# Mutating a minibinder against a Rhodoblastus CYTH domain-containing protein

The target is a CYTH domain-containing protein from Rhodoblastus.

Target sequence: MNVEIERKFLLRTNDWRAEVVDVERYRDGLIAETGCGKVRVRLADSFASLTVKSPATGLARHEFEYPISRSDAELMLTTMCGDMVAQKLRHRVIHEGFEWTVDVYEKRLAGIALAEIELDHEDQHIPLPPWVGAEVTGDARFHKRNMMRLSLASAAPLTVEDLLGLAFLAHA

Starting binder: MKFKEKQMTLKELIEIAEENGEDLDPEDGLVIVRDTDEDGKQYLLVGQKISPSDSLDAEYLVQAEPIKKQ

Co-folded model of the target and the binder:
């Protein structure tokens, strides 16, 4: 399937940790971006991939993922991404039969954790776990690219509170 | 953290991004651009849209933050 439909949330509590079934470290690098899409390399403990993504329309976007060797991914991360490499621990969390991911960022983004759930269709009803906070789907402050850039101006790792402190005057 | 707020157009922000070899994507009215002053000091310009325009004359309230090395 070449369509990704997802919702993104802040974490209200750490209670999700009791429901984790798997954890894997990811290093994600941005190789190229245009107004029509982006190319990203991902190196994980168990796999490596190149991903091409379209911009989102509503909750959905086109996503094409191609396995590559771990050695190629390492070279791309170190030579083709500059300072646009993010590192995170991806936790798989099962709650009432629904699979969530909770990404706990590391390094410059160590104060950020986000929950995501991939949907089968945009109208899908899901029960929200009690540990889920405010929805930030489509909120540009929580896009990885923007978080990485904002972290360059911070002496300490970037936090969710730092991002929430950015004012959005366009909605006034 | 010390900064000055300045009003800038989308056109001005794009020109700065191009001078620094970056492609600008103003998602949801948020623009983040690297800039370098004449002394070589680097800054992060964080712009938030303050007008309803979607054109190059769209206005942004911009804060400048010095880039820090980790």
């Amino acid at each position: 399937m070449n369509v990704e439909i997802e919702r993104k949330f802040l974490l209200r509590t750490n209670d999700w940790r009791a429901e984790v079934v798997d954890v894997e470290r990811y290093r994600d690098g941005l190789i190229a971006e245009t107004g029509c899409g982006k190319v990203r390399v991902r190196l994980a403990d168990s796999f490596a991939s190149l991903t091409v993504k379209s911009p989102a329309t509503g909750l959905a976007r086109h996503e094409f993922e191609y396995p590559i060797s771990r050695s190629d991914a390492e070279l791309m991360l170190t030579t083709m991404c500059g300072d646009m490499v993010a590192q995170k621990l991806r936790h798989r969390v099962i709650h009432e039969g629904f699979e969530w991911t909770v990404d706990v960022y590391e390094k410059r983004l160590a104060g950020i954790a986000l929950a995501e759930i991939e949907l089968d269709h945009e109208d899908q009803h899901i029960p929200l776990p009690p540990w889920v906070g405010a929805e930030v789907t489509g909120d540009a402050r929580f896009h990885k690219r923007n978080m990485m850039r904002l972290s360059l101006a911070s002496a300490a790792p970037l936090t969710v509170e730092d991002l929430l402190g950015l004012a959005f005057l366009a909605h006034a | 953290m010390k900064f000055k707020e300045k009003q800038m157009t989308l056109k001005e922000l794009i020109e700065i991004a191009e001078e620094n070899g970056e492609d600008l994507d103003p998602e949801d009215g948020l623009v983040i651009v690297r800039d370098t002053d004449e002394d070589g000091k680097q800054y992060l310009l964080v712009g938030q849209k303050i007008s309803p325009s979607d054109s190059l004359d769209a206005e942004y309230l911009v804060q400048a933050e010095p880039i820090k090395k980790q």

All structures and binding effects described here are predicted by computer rather than measured in a lab.

## D23Y, D28E and I32V

What do D23Y, D28E and I32V do together? In the binder's loops, D23 grazes target E33, R145 and R149, and D28 rests on target A140. Strand residue I32 meets target N146, R149 and L150.

The mutant is predicted to boost binding greatly and becomes the best design so far. Y23 lies against target E33, T34 and G35 and makes a backbone hydrogen bond to R149. E28 adds hydrogen bonds to target H143 and N146 and a salt bridge to R145, while V32 keeps the old contacts. The binder shifts, pairing its E22 with target R149 and easing a like-charge encounter between its D25 and target E33. Both longer loop side chains plausibly help, though no mutation is isolated.

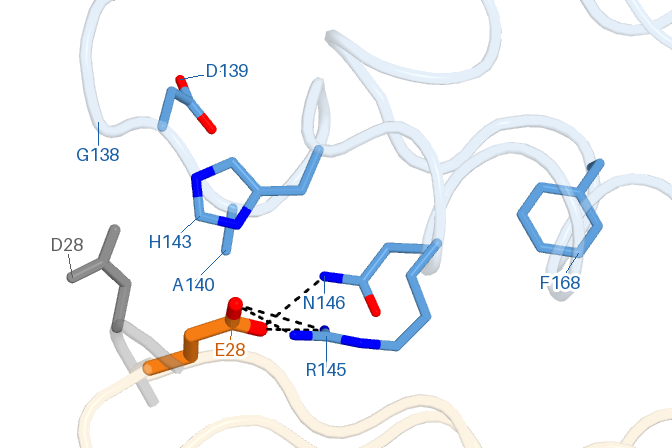
D28E near target A140, H143, R145 and N146, with the old side chain gray, the new one orange and target residues blue. Throughout, dashed lines are the polar contacts of just the one model drawn; the text counts only contacts that most of the models share.

## E28D

What happens when E28D shortens the binder side chain touching target A140, H143, R145 and N146?

Computed binding goes down, so E28 stays. Aspartate keeps the A140 contact and the salt bridge but loses the hydrogen bonds, suggesting that reach matters beyond charge alone.

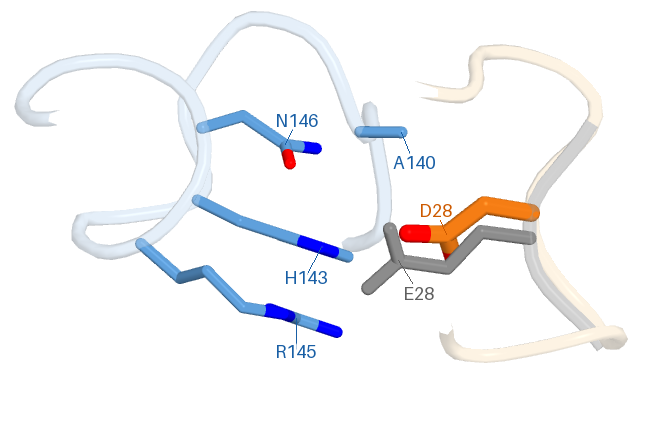
E28D beside target A140, H143, R145 and N146.

## L24I and Q48L

Neither binder loop residue L24 nor strand residue Q48 now touches the target steadily. How do L24I and Q48L fare?

The pair is computed to be favorable, and both are carried forward. I24 still has no steady partner, but L48 settles against target L169 and A170, and binder R34 gains contact with target L152. Leucine probably suits this nonpolar patch, although I24 could contribute indirectly.

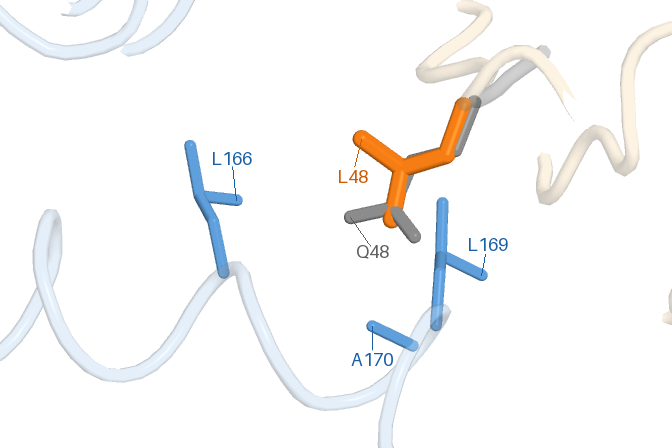
Q48L near target L166, L169 and A170.

## F3Y and E28K

What about F3Y with E28K? Binder loop residue F3 has no steady target contact, whereas E28 bonds to target H143, R145 and N146.

This mutant is far inferior by the score and is dropped. No reliable binding arrangement emerges. Positive lysine may repel target R145, but an effect of F3Y cannot be excluded.

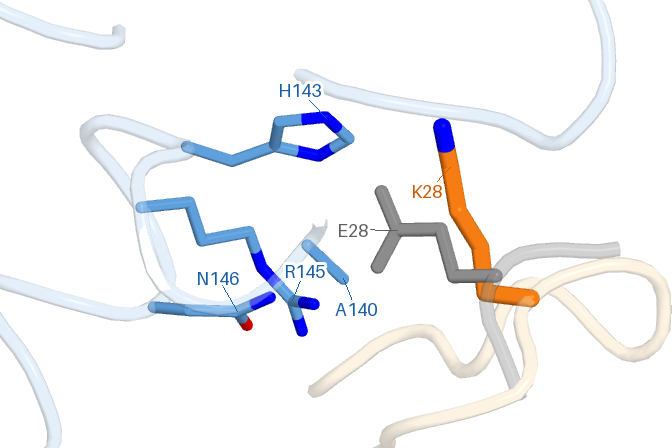
E28K with target A140, H143, R145 and N146.

## V46I

Binder V46 sits on a strand against target L150. Does the extra carbon of V46I matter?

It is predicted to be advantageous and joins the best design so far. I46 still touches target L150, and binder Y23 gains contact with target R145. Isoleucine may fill the nonpolar space more snugly while keeping the branched shape that suits strands.

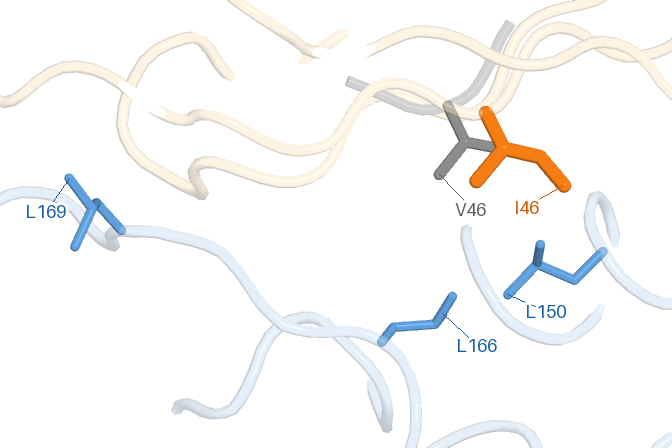
V46I near target L150, L166 and L169.

## Q7E, I24L and V33D

How does the binder respond to Q7E, I24L and V33D? Strand residue Q7 lacks steady target contact, while I24 and strand residue V33 only brush target R149.

The trio is computed to be strongly unfavorable and is discarded. The binder's placement becomes uncertain, so contacts offer no explanation. One possibility is that a charge replacing V33 destabilizes its fold.

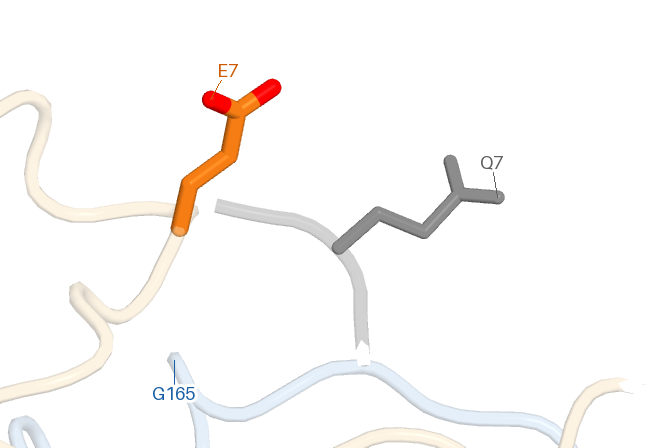
Q7E laid onto the earlier design's pose, near target G165.

## E28D on the updated design

With I24, I46 and L48 in place, what does E28D do? Binder E28 still engages target A140, H143, R145 and N146.

Computed binding drops sharply, and E28 is retained. Again the salt bridge survives and the hydrogen bonds vanish, consistent with insufficient reach. Binder K68 gains contact with target A153, but binder K49 loses its backbone hydrogen bond with target L169.

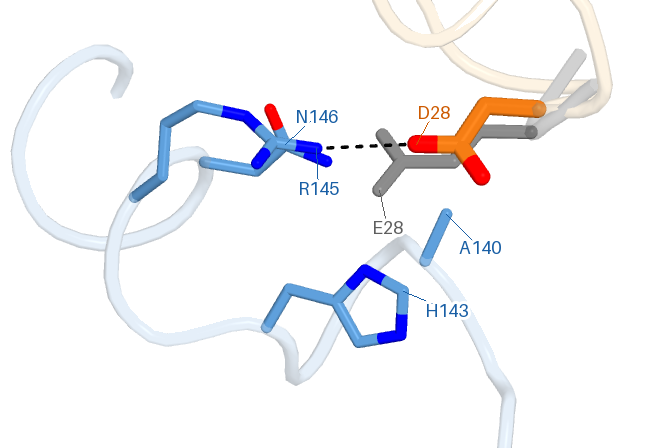
E28D among target A140, H143, R145 and N146.

## E28Y

What if E28Y gives the binder an aromatic ring where glutamate bonds to target H143, R145 and N146?

The mutation is predicted to be very damaging and is not kept. Tyrosine leans on target G138, A140 and H143 in a shifted complex, without the hydrogen bonds or salt bridge. Bulk apparently cannot replace those polar links.

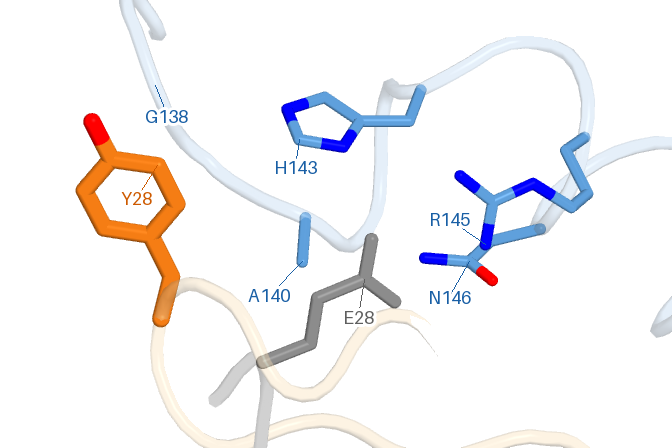
E28Y near target G138, A140, H143, R145 and N146.

## Y23T and G29F

What comes of Y23T with G29F? Binder Y23 covers target E33, T34, G35 and R145, while loop residue G29 skims target F168 and L169.

The pair is predicted to diminish binding greatly and is set aside. The model finds no dependable placement. Losing the tyrosine ring could be responsible, as could replacing a flexible glycine with bulky phenylalanine.

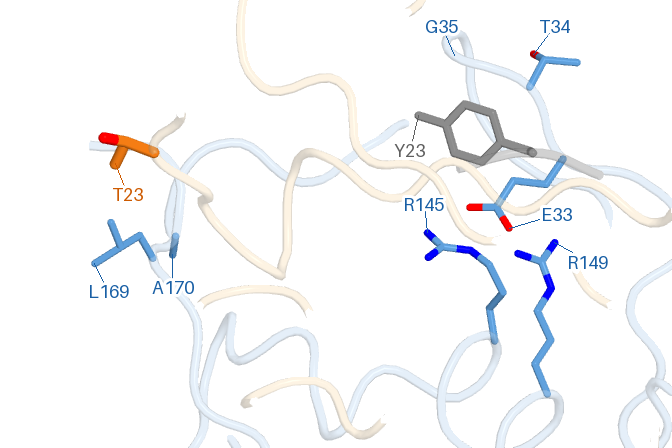
Y23T laid onto the earlier design's pose, near target E33, T34, G35, R145 and R149.

## D25L

Binder loop residue D25 makes only glancing contact with target R145. How does nonpolar D25L compare?

By the score it is far inferior, so D25 remains. Leucine does lie against R145, but the binder moves: its Y23 loses target R145, and its L30 loses target L166 and F168. The local gain seems to cost a better overall fit.

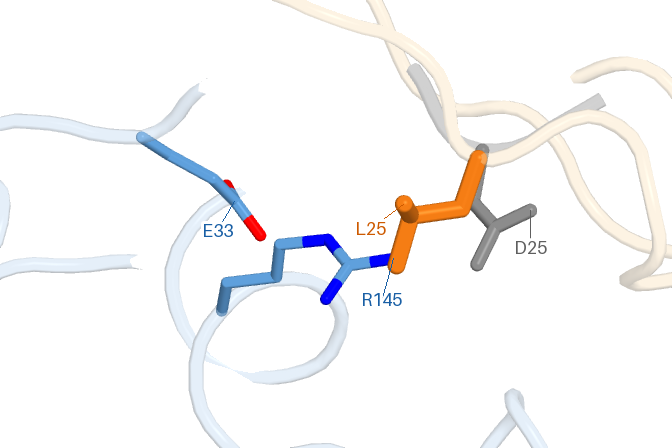
D25L beside target E33 and R145.

## V32L, I46W and L48W

What do the larger strand residues of V32L, I46W and L48W bring? Binder V32 touches target R149 and L150, I46 meets target L150, and L48 now rests on target L166 and F168.

The combination is computed to be unfavorable and is not adopted. L32 adds target N146, W46 switches to target L166 and L169, and W48 reaches target R141, L166, A167 and A170. Meanwhile, binder L30 loses target L166 and F168, so the larger residues may crowd out existing packing.

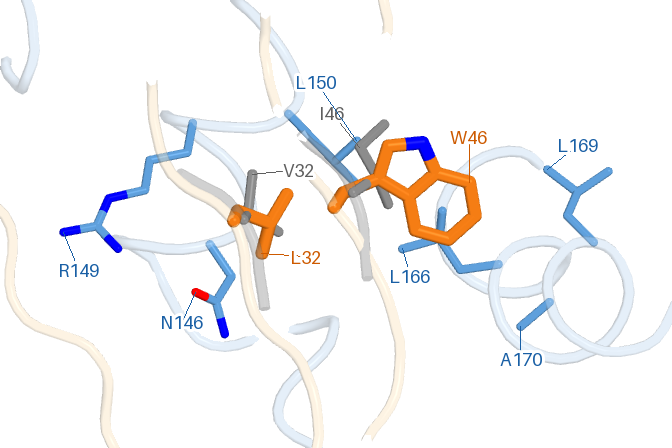
V32L and I46W near target N146, R149, L150, L166 and L169.

## Y23D and E28D

What if Y23D and E28D restore the starting aspartates? Binder Y23 lies across target E33 to G35 and R145, and E28 bonds to target H143, R145 and N146.

Computed binding falls steeply, and neither is kept. D23 hardly reaches the target, while D28 holds only target A140. The binder shifts, returning its D25 close to negative target E33. Shorter reach and repulsion probably both contribute.

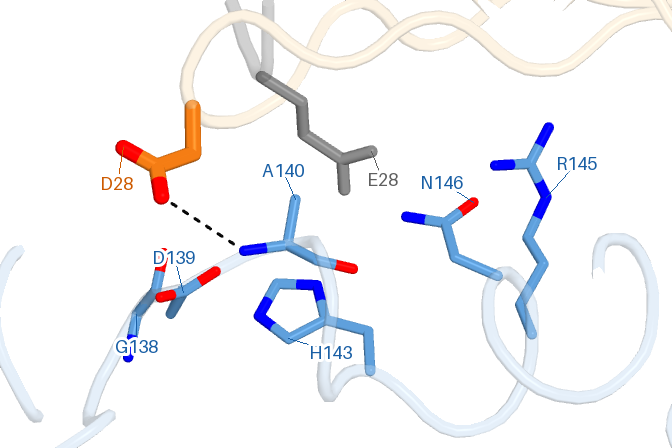
E28D near target G138, D139, A140, H143, R145 and N146.

## R34H, K49E and D54V

How do R34H, K49E and D54V play out? On the binder's strands, R34 forms a salt bridge with target D83 and touches L152, and K49 pairs backbones with target L169. Loop residue D54 meets target H171.

The mutant is predicted to be highly damaging and is rejected. H34 keeps only target L152, E49 merely grazes target A170, and V54 has no steady partner. Any of these losses could matter.

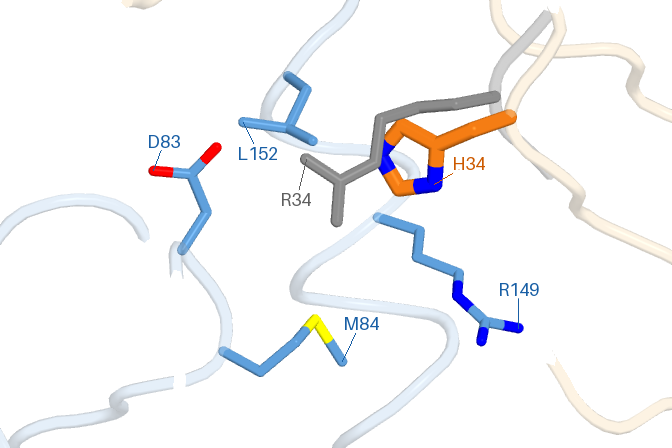
R34H near target D83, M84, R149 and L152.

## E28N

What does a shorter, neutral amide, E28N, do where binder glutamate engages target A140, H143, R145 and N146?

It is computed to be strongly unfavorable, leaving E28 in place. Asparagine trades those contacts for a hydrogen bond to the backbone of target G138. Polarity without length and negative charge appears insufficient.

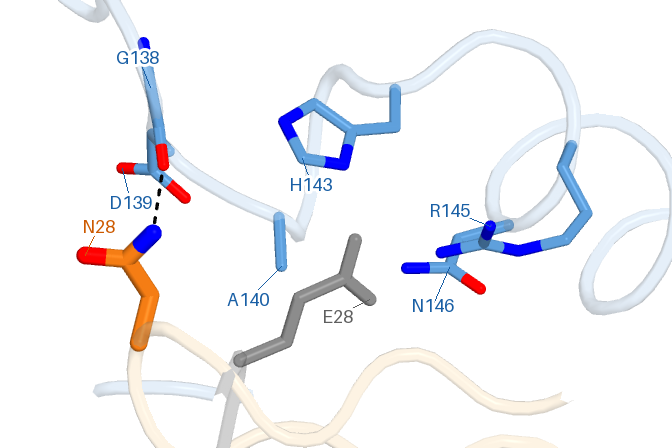
E28N near target G138, A140, H143, R145 and N146.

## E27Q

Binder loop residue E27 rests on target H171, and their backbones share a hydrogen bond. Does removing its charge with E27Q make a difference?

The mutation is predicted to be tolerated, with essentially no change, and the design keeps E27. Q27 has no steady target contact, which suggests that this link contributes little.

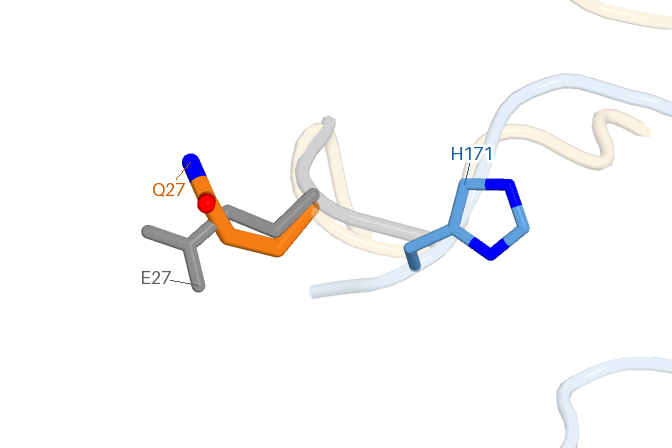
E27Q beside target H171.

## R34E

What follows when R34E reverses the charge of the binder residue touching target D83 and L152?

Computed binding goes far down, so R34 stays. E34 loses the salt bridge and scarcely meets L152, while binder E22, Y23 and K49 also lose contacts. Repulsion from target D83 is a likely contributor, and the histidine mutant lost the same bridge.

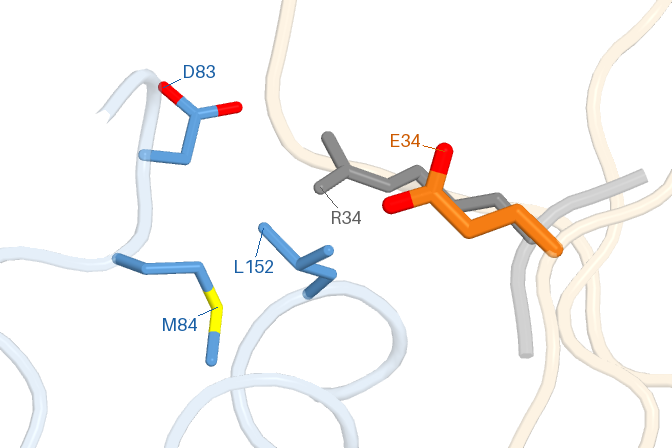
R34E near target D83, M84 and L152.

## The overall best design

The best design carries D23Y, L24I, D28E, I32V, V46I and Q48L. It is far superior to the start by the score, and its interface is predicted with confidence.

Final binder: MKFKEKQMTLKELIEIAEENGEYIDPEEGLVVVRDTDEDGKQYLLIGLKISPSDSLDAEYLVQAEPIKKQ

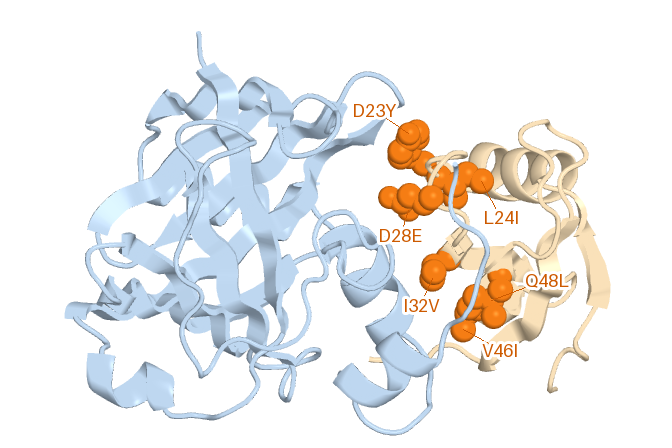
The final complex, with the target pale blue, the binder pale orange and side chains that differ from the start as orange spheres.

## What this target wants from a binder

The predictions most clearly favor glutamate at binder position 28, apparently for the length and charge to engage target H143, R145 and N146 together. They also favor arginine at 34, opposite target D83. Tyrosine at 23, lying across target E33 to G35, looks valuable too, although it is never tested alone.

On the binder's strands, the predictions favor medium-sized nonpolar side chains: V32 and I46 against target L150, and L30 and L48 against target L166 and F168. Of these, only I46 has support from a single mutation. Binder position 27 accepts glutamate or glutamine.

The predictions argue against shortening or neutralizing binder E28, making position 34 acidic, or putting leucine at 25. With less certainty, since the mutations come in groups, they also disfavor tryptophans at 46 and 48, bulk at 29 and a negative charge at 33.